# Designing a minibinder against a DUF6711 family protein

Our target is a DUF6711 family protein from Anaerotignum faecicola.

Target sequence: MAVIRYNGTEITCPSVQEYEGQQLVDSGRNANGVVVAQKINRRQVKLNLEWKVIYPKELQKILQLVETFIGEVTYYDPKEGKFITREMYWGDYSVSTYWVSENGTPKMFTGLKASLIDTGK

Starting binder: SEEERLALQKASREVQRLIDEAFEELMKFKKKPRSYAEIRGMYEKVKEAKEEMKELIRKHPFSKESPEMYMAMIDDILEGFENLMEKAKKREQ

Predicted complex (target, then binder):
Amino acid sequence: MAVIRYNGTEITCPSVQEYEGQQLVDSGRNANGVVVAQKINRRQVKLNLEWKVIYPKELQKILQLVETFIGEVTYYDPKEGKFITREMYWGDYSVSTYWVSENGTPKMFTGLKASLIDTGK
Amino acid sequence: SEEERLALQKASREVQRLIDEAFEELMKFKKKPRSYAEIRGMYEKVKEAKEEMKELIRKHPFSKESPEMYMAMIDDILEGFENLMEKAKKREQ
């Protein structure tokens, strides 16, 4: 599990970071019924992130990054065995409000989920 | 250096894990009320987790604002347990 940077900005350490490798293929079957497949681009990465609990200030920072949509993401890549940087875009996010102050202002949020998706560049 | 980045990564993950676990226990205790003794037992374990967090923060170069945030979070969770202990005291009178 790694510290993630987005456009050089360190993101609050998530509770869970799931690494997915995805390979696009162009495939079909030849006249003998055998699969013929060719890779389309390199294997691409999706990072699924979850914060079980997060303070409003840190949530605000993350959502502001999400609004920029696409950027350079530095993360630990288990295939490369080191930190690398790739261009990624943000998927959809979800979060719940848990604690509120007496005036109704949120004190903590729970279950923030978001993903970073490799552009393939 | 790469060694320093990996060490900070591990420390950051451990601090976050301690907070996550303390929060999850507070939610369990809120959902299903326990005896004063049980609540106090968990409260003391969370205090031990706070001390662990302090040591990790001391040993590693966390960003300037992170330690203050982590302490605030664990202190809020401890306050949650203190409130549960007060309620349990009243129930057991």

Every structure here is computed, and every verdict rests on a prediction about the interface, not on a measured affinity.

## 1. Asp20Asn + Lys30Glu + Asp76Gly

We begin with three substitutions in the binder. In helix 1, Asp20 hydrogen-bonds to target Ser15 and lies against target Lys52, while Lys30 grazes target Trp99. In helix 3, Asp76 hydrogen-bonds to target Tyr55 and forms a salt bridge with target Lys107.

The modelled interaction gets weaker, and the variant cannot be placed reliably. Lost polar contacts or glycine's helix-loosening effect could be responsible, but we cannot separate them.

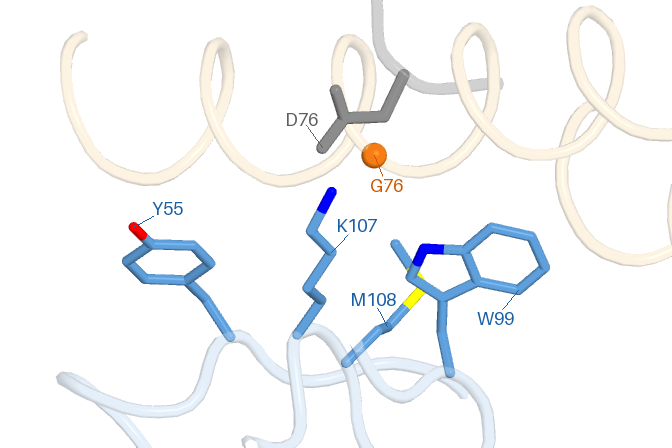
Asp76Gly near target Tyr55 and Lys107, with the old side chain gray, the new one orange and the target's residues blue. Only one of the repeated predictions is pictured each time, with dashes for its possible hydrogen bonds; the text goes by what most predictions agree on, which may be fewer bonds.

## 2. Ala72Phe

The starting design is still the current lead. Its Ala72, in helix 3, rests against target Tyr55.

With phenylalanine, the modelled interaction weakens, and no dependable binding position emerges. A ring probably needs more room than this spot offers.

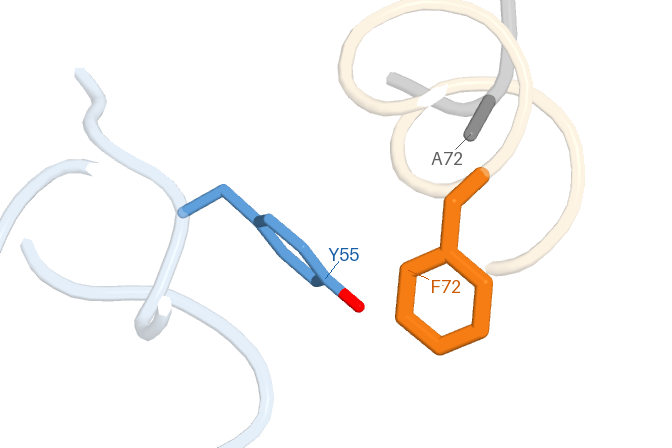
Ala72Phe beside target Tyr55.

## 3. Met69Gln

One turn earlier, the binder's Met69 touches target Tyr55 and Glu58.

Glutamine gives a weaker modelled interaction and an uncertain placement. It is about as long as methionine, so its polarity is the likelier problem beside the tyrosine ring.

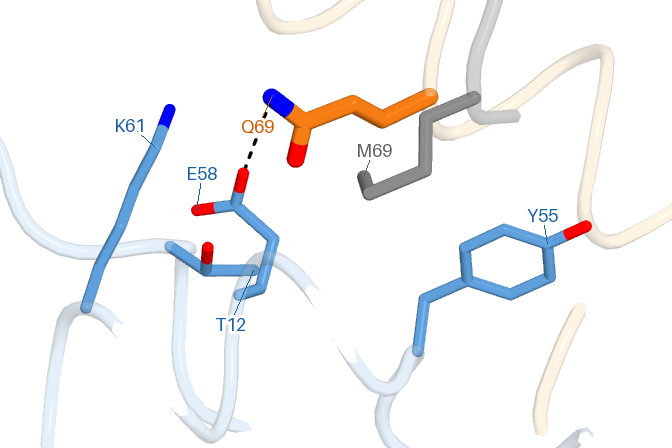
Met69Gln with target Tyr55, Glu58 and Lys61.

## 4. Glu24Val

Back in helix 1, Glu24 forms a salt bridge with target Lys52.

The modelled interaction gets weaker, leaving no trustworthy complex to inspect. Valine cannot pair with lysine's charge and suits helices less well, and either could matter.

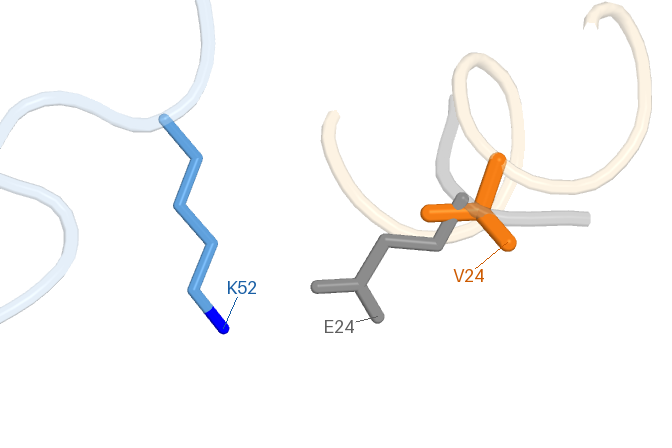
Glu24Val opposite target Lys52.

## 5. Arg5Met + Asp76Asn

Arg5, early in helix 1, leans on target Phe83. Asp76, you will recall, engages target Tyr55 and Lys107.

This time the modelled interaction gets stronger, and the variant becomes the current lead. Met5 keeps the Phe83 contact with a greasy, uncharged chain. Asn76 gives up the salt bridge and the Tyr55 bond, but hydrogen-bonds to the backbone of target Lys107 and touches target Met108. The binder's Gln9 and Arg13 let go of target Met1. Either substitution could account for the gain.

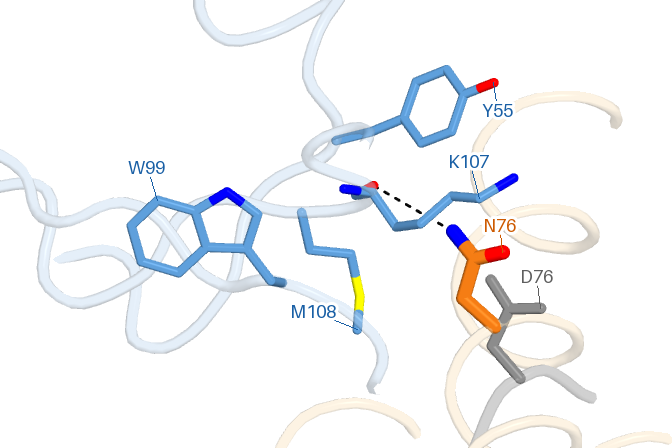
Asp76Asn among target Tyr55, Lys107 and Met108.

## 6. Leu8Phe + Met27Glu + Asn83Leu

In helix 1, Leu8 contacts target Met1, and Met27 contacts target Tyr98. In helix 3, Asn83 only brushes target Val100 and Ser101.

The modelled interaction is essentially unchanged, so we keep the current lead. Glu27 adds a hydrogen bond to Tyr98, Phe8 just reaches target Glu10, and Leu83 finds no lasting partner. These positions may matter little, or their effects may cancel.

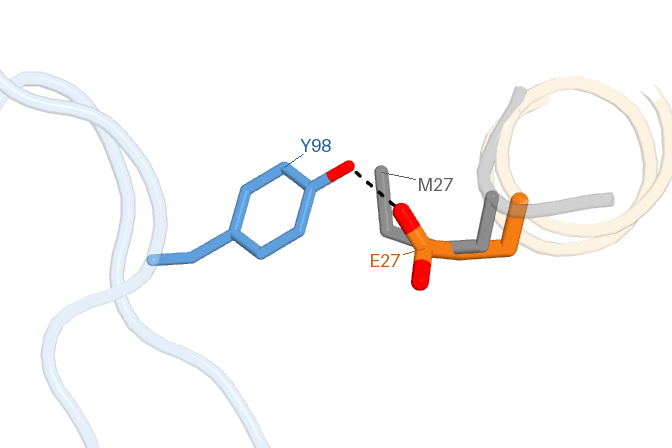
Met27Glu next to target Tyr98.

## 7. Asp20Gly + Lys30Leu + Phe62Ile

Asp20 still meets target Ser15 and Lys52, and Lys30 now hydrogen-bonds to target Tyr98. Phe62, in a binder loop, skims target Met1.

The modelled interaction gets much weaker, with no reliable placement. Stripping out two hydrogen-bonding side chains while putting glycine in a helix is a plausible cause, though the individual shares are unknown.

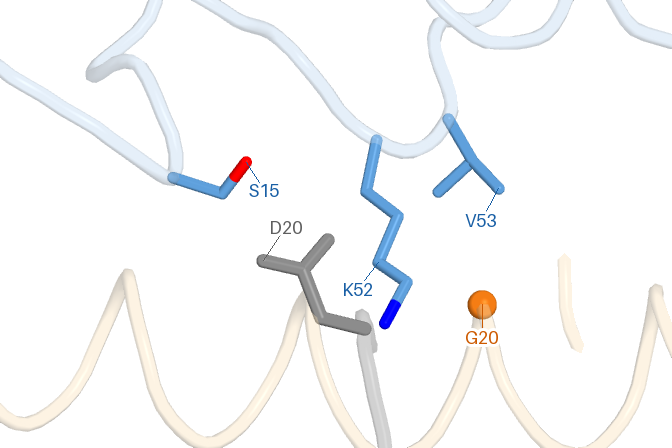
Asp20Gly near target Ser15 and Lys52.

## 8. Leu6Ser + Leu26Tyr + Tyr70Ile

Leu6, in helix 1, sits against target Tyr76. Leu26, farther along, makes slight contact with target Tyr98, as does Tyr70 of helix 3 with target Thr12 and Cys13.

The result is a weaker modelled interaction. Tyr26 reaches target Trp99, but Ser6 and Ile70 hold no steady contacts, and target Met108 switches partners from the binder's Phe23 to its Met73. The new aromatic contact may not repay what is lost.

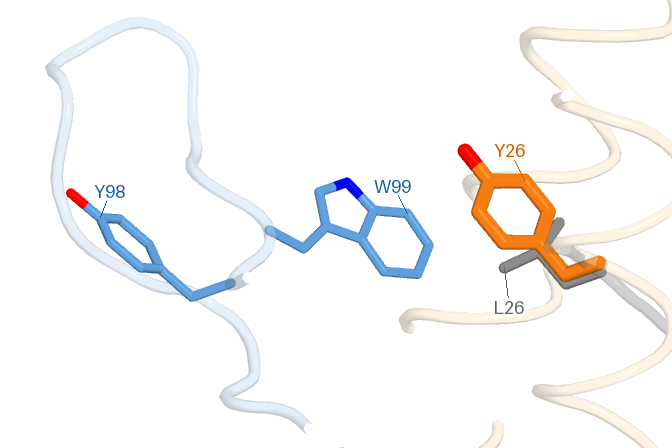
Leu26Tyr with target Tyr98 and Trp99.

## 9. Gln9Leu

In the current lead, Gln9 of helix 1 touches target Val3.

Leucine strengthens the modelled interaction, and we carry it forward. It nestles against target Ala2, Ile4 and Phe83, a nonpolar patch that probably suits a hydrocarbon better than an amide.

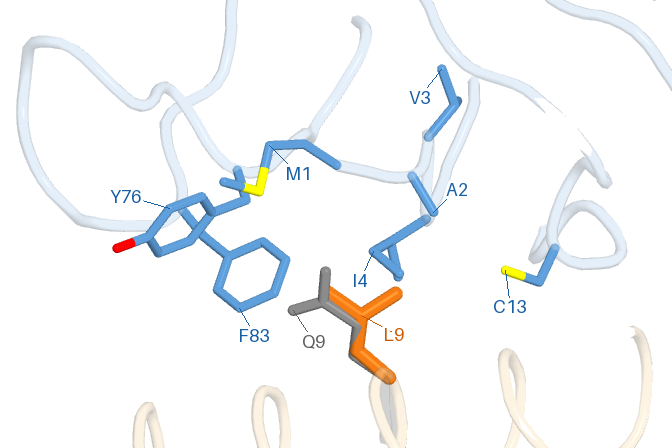
Gln9Leu among target Ala2, Val3, Ile4 and Phe83.

## 10. Ile77Ser

Ile77, in helix 3, lies against target Met108.

The modelled interaction becomes far weaker, and the binder's position is uncertain. Small, polar serine presumably cannot cover the methionine, and it may also unsettle the binder's own packing.

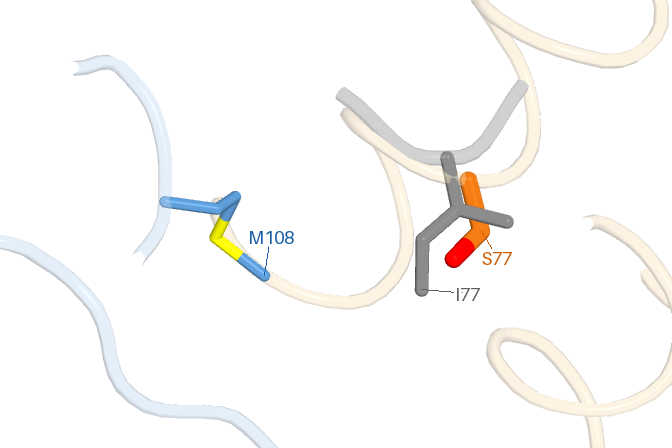
Ile77Ser beside target Met108.

## 11. Lys30Asp

Now Lys30, which hydrogen-bonds to target Tyr98, changes on its own.

The modelled interaction gets weaker. Yet Asp30 also bonds to Tyr98, so the contacts do not explain the drop.

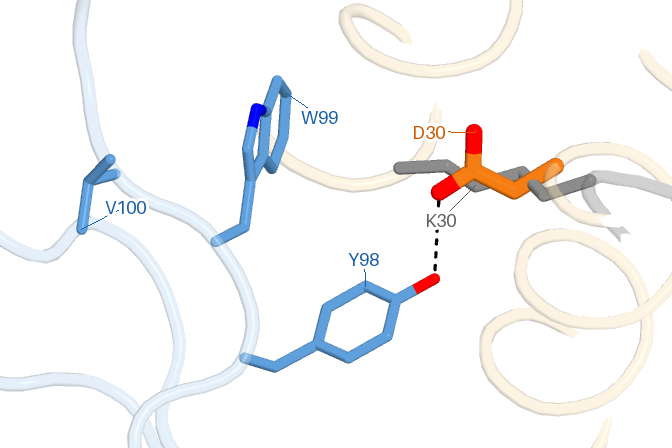
Lys30Asp near target Tyr98 and Trp99.

## 12. Gln16Arg

Gln16, midway along helix 1, hovers at the edge of contact with target Thr12, Cys13, Pro14, Ser15 and Val53.

Arginine makes the modelled interaction stronger and joins the current lead. It hydrogen-bonds to the backbone at Cys13 and Val53 and lies along Pro14 and Ser15. Its reach and multiple donors probably let it tie two target segments together. Elsewhere, the binder's Leu8 gains contact with target Met1, while Leu9 leaves target Ala2 and Arg13 leaves target Cys13.

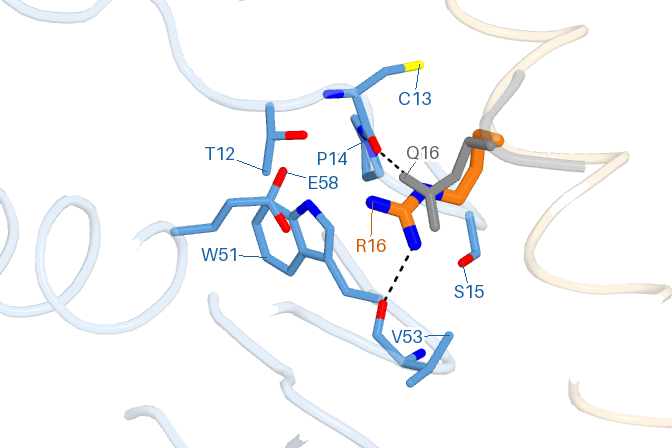
Gln16Arg with target Cys13, Pro14, Ser15 and Val53.

## 13. Asp20Leu

Here we isolate Asp20, the binder's partner for target Ser15 and Lys52.

We get a much weaker modelled interaction and no credible complex. Leucine offers neither a hydrogen bond to the serine nor a negative charge near the lysine. Earlier variants carrying asparagine or glycine here also lost ground, which fits a preference for the carboxylate.

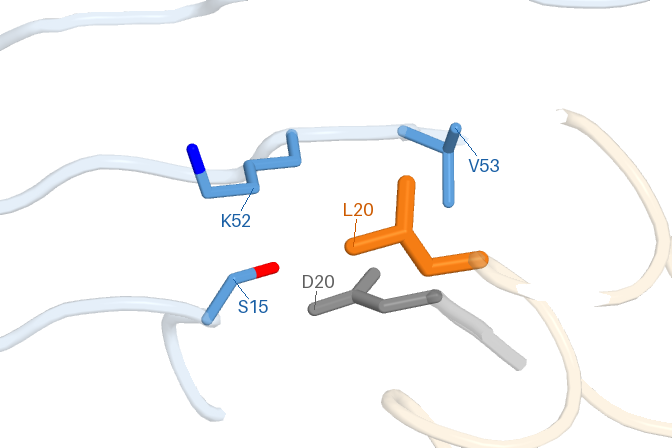
Asp20Leu facing target Ser15 and Lys52.

## 14. Met5Arg + Ser66Thr + Asn76Asp

Two of these substitutions restore starting residues. At present, Met5 touches target Met1 and Phe83, Asn76 touches target Met108, and Ser66 in helix 3 hydrogen-bonds to target Glu10.

The modelled interaction weakens. Arg5 keeps both neighbours, and Asp76 regains its Tyr55 bond and Lys107 salt bridge while touching target Trp99. Thr66, however, has no steady partner. We cannot single out a cause, but restoring a salt bridge evidently does not guarantee a gain.

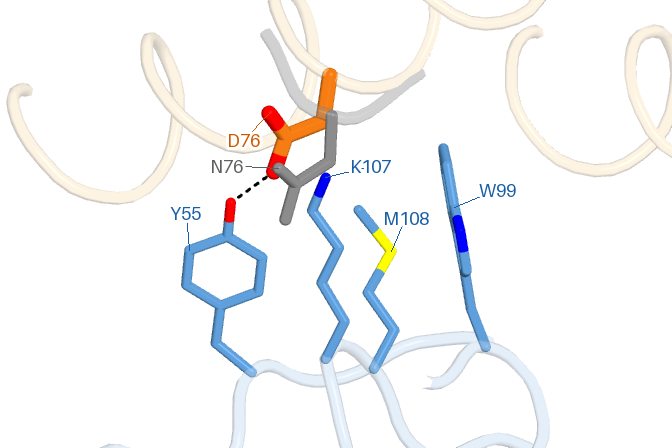
Asn76Asp among target Tyr55, Trp99, Lys107 and Met108.

## 15. Arg16Leu

The binder's Arg16 bonds to the backbone at target Cys13 and Val53 and touches target Pro14 and Ser15.

With leucine, the modelled interaction gets far weaker, and the placement becomes unreliable. Leucine's side chain cannot donate hydrogen bonds, so this supports the idea that the site favors a long donor.

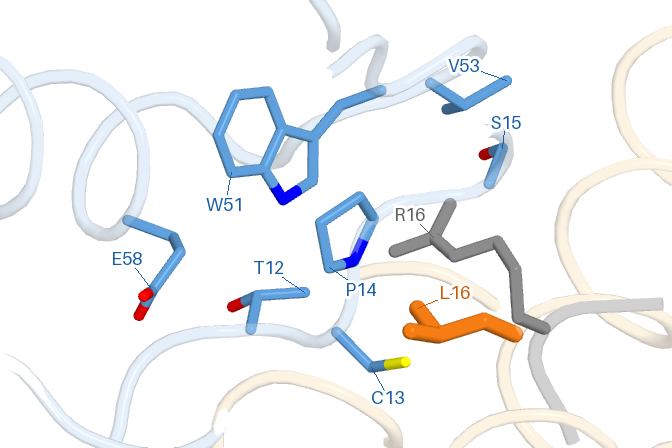
Arg16Leu near target Cys13, Pro14, Ser15 and Val53.

## 16. Glu2Gln

At the start of helix 1, Glu2 makes only glancing contact with target Lys82 and Phe83.

A stronger modelled interaction makes this variant the current lead. Gln2 settles against Phe83 and hydrogen-bonds to its backbone. An amide can donate a hydrogen bond where a carboxylate cannot, which may be the advantage.

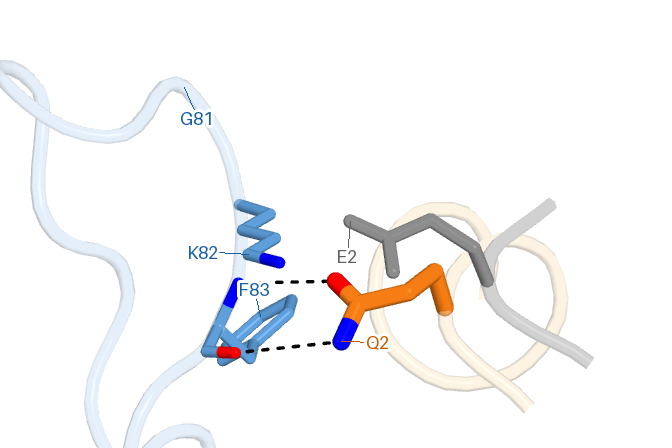
Glu2Gln beside target Lys82 and Phe83.

## 17. Gln2Met

We stay with Gln2, which touches target Phe83 and bonds to its backbone.

Methionine weakens the modelled interaction. It contacts target Lys82 and Phe83, but the hydrogen bond is gone, as is a distant one between the binder's Asn76 and the backbone of target Lys107. Nonpolar contact alone seems a poor replacement.

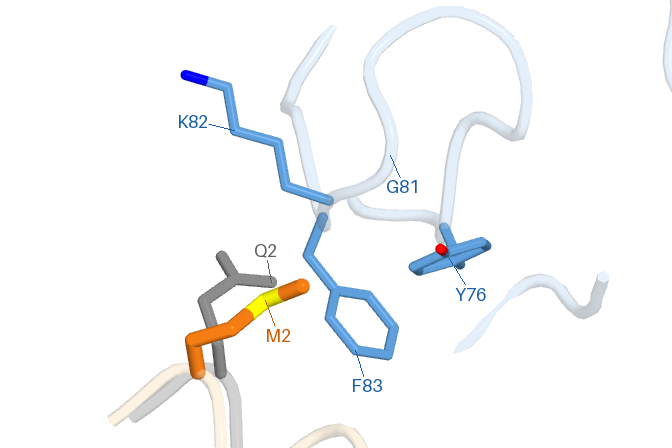
Gln2Met with target Lys82 and Phe83.

## 18. Arg13Gln + Pro67Ala + Met69Val

Arg13, in helix 1, grazes target Cys13. In helix 3, Pro67 has no regular target partner, while Met69 touches target Tyr55, Lys57 and Glu58.

The modelled interaction gets stronger, and all three substitutions are kept. Gln13 rests on the cysteine, Ala67 stays out of contact, and Val69 retains Tyr55 and Glu58. The binder's Gln2 and Met73 pick up target Lys82 and Val53, respectively, although its Glu65 comes near the like-charged target Glu58. Valine stays nonpolar, unlike the glutamine tried here earlier, but the credit belongs to the set.

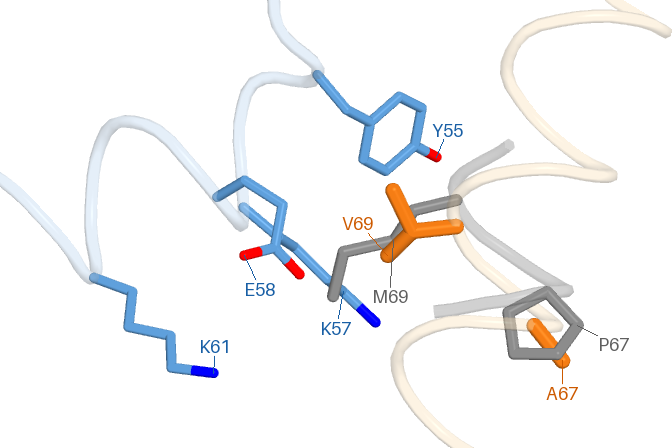
Met69Val and Pro67Ala, shown with target Tyr55, Lys57 and Glu58.

## What this target wants

That last variant is the best overall, with a confidently predicted interface and a modelled interaction far stronger than at the start. It carries Glu2Gln + Arg5Met + Gln9Leu + Arg13Gln + Gln16Arg + Pro67Ala + Met69Val + Asp76Asn.

Final binder: SQEEMLALLKASQEVRRLIDEAFEELMKFKKKPRSYAEIRGMYEKVKEAKEEMKELIRKHPFSKESAEVYMAMIDNILEGFENLMEKAKKREQ

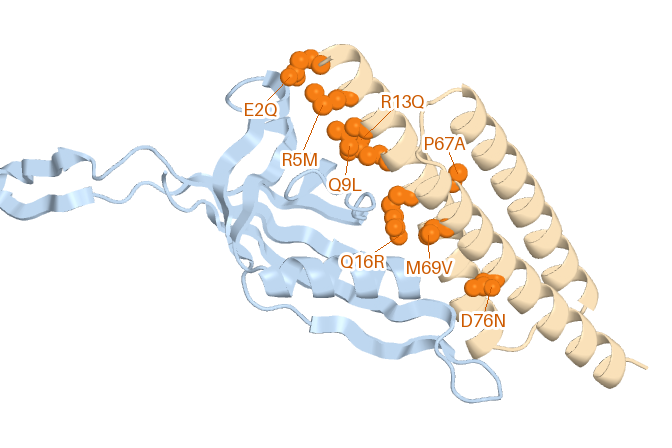
The final complex, with the target pale blue, the binder pale orange and side chains that differ from the start as orange spheres.

Along binder helix 1, the predictions favor glutamine at 2 for the backbone of target Phe83, and leucine at 9 for the nonpolar patch around that ring, alongside Met5 and Leu6. They favor arginine at 16 for the backbone of target Cys13 and Val53, aspartate at 20 for target Ser15 and Lys52, and glutamate at 24 for that same lysine.

Along helix 3, they favor a nonpolar residue at 69 and a small one at 72, both against target Tyr55, and isoleucine at 77 against target Met108. Asn76 looks useful but was never tested alone. The binder's Phe23 and Met73 both contact target Val53 and Met108, though neither was varied.

The predictions argue against nonpolar replacements at binder positions 2, 16, 20 and 24, polar ones at 69 and 77, a bulky ring at 72, and aspartate at 30.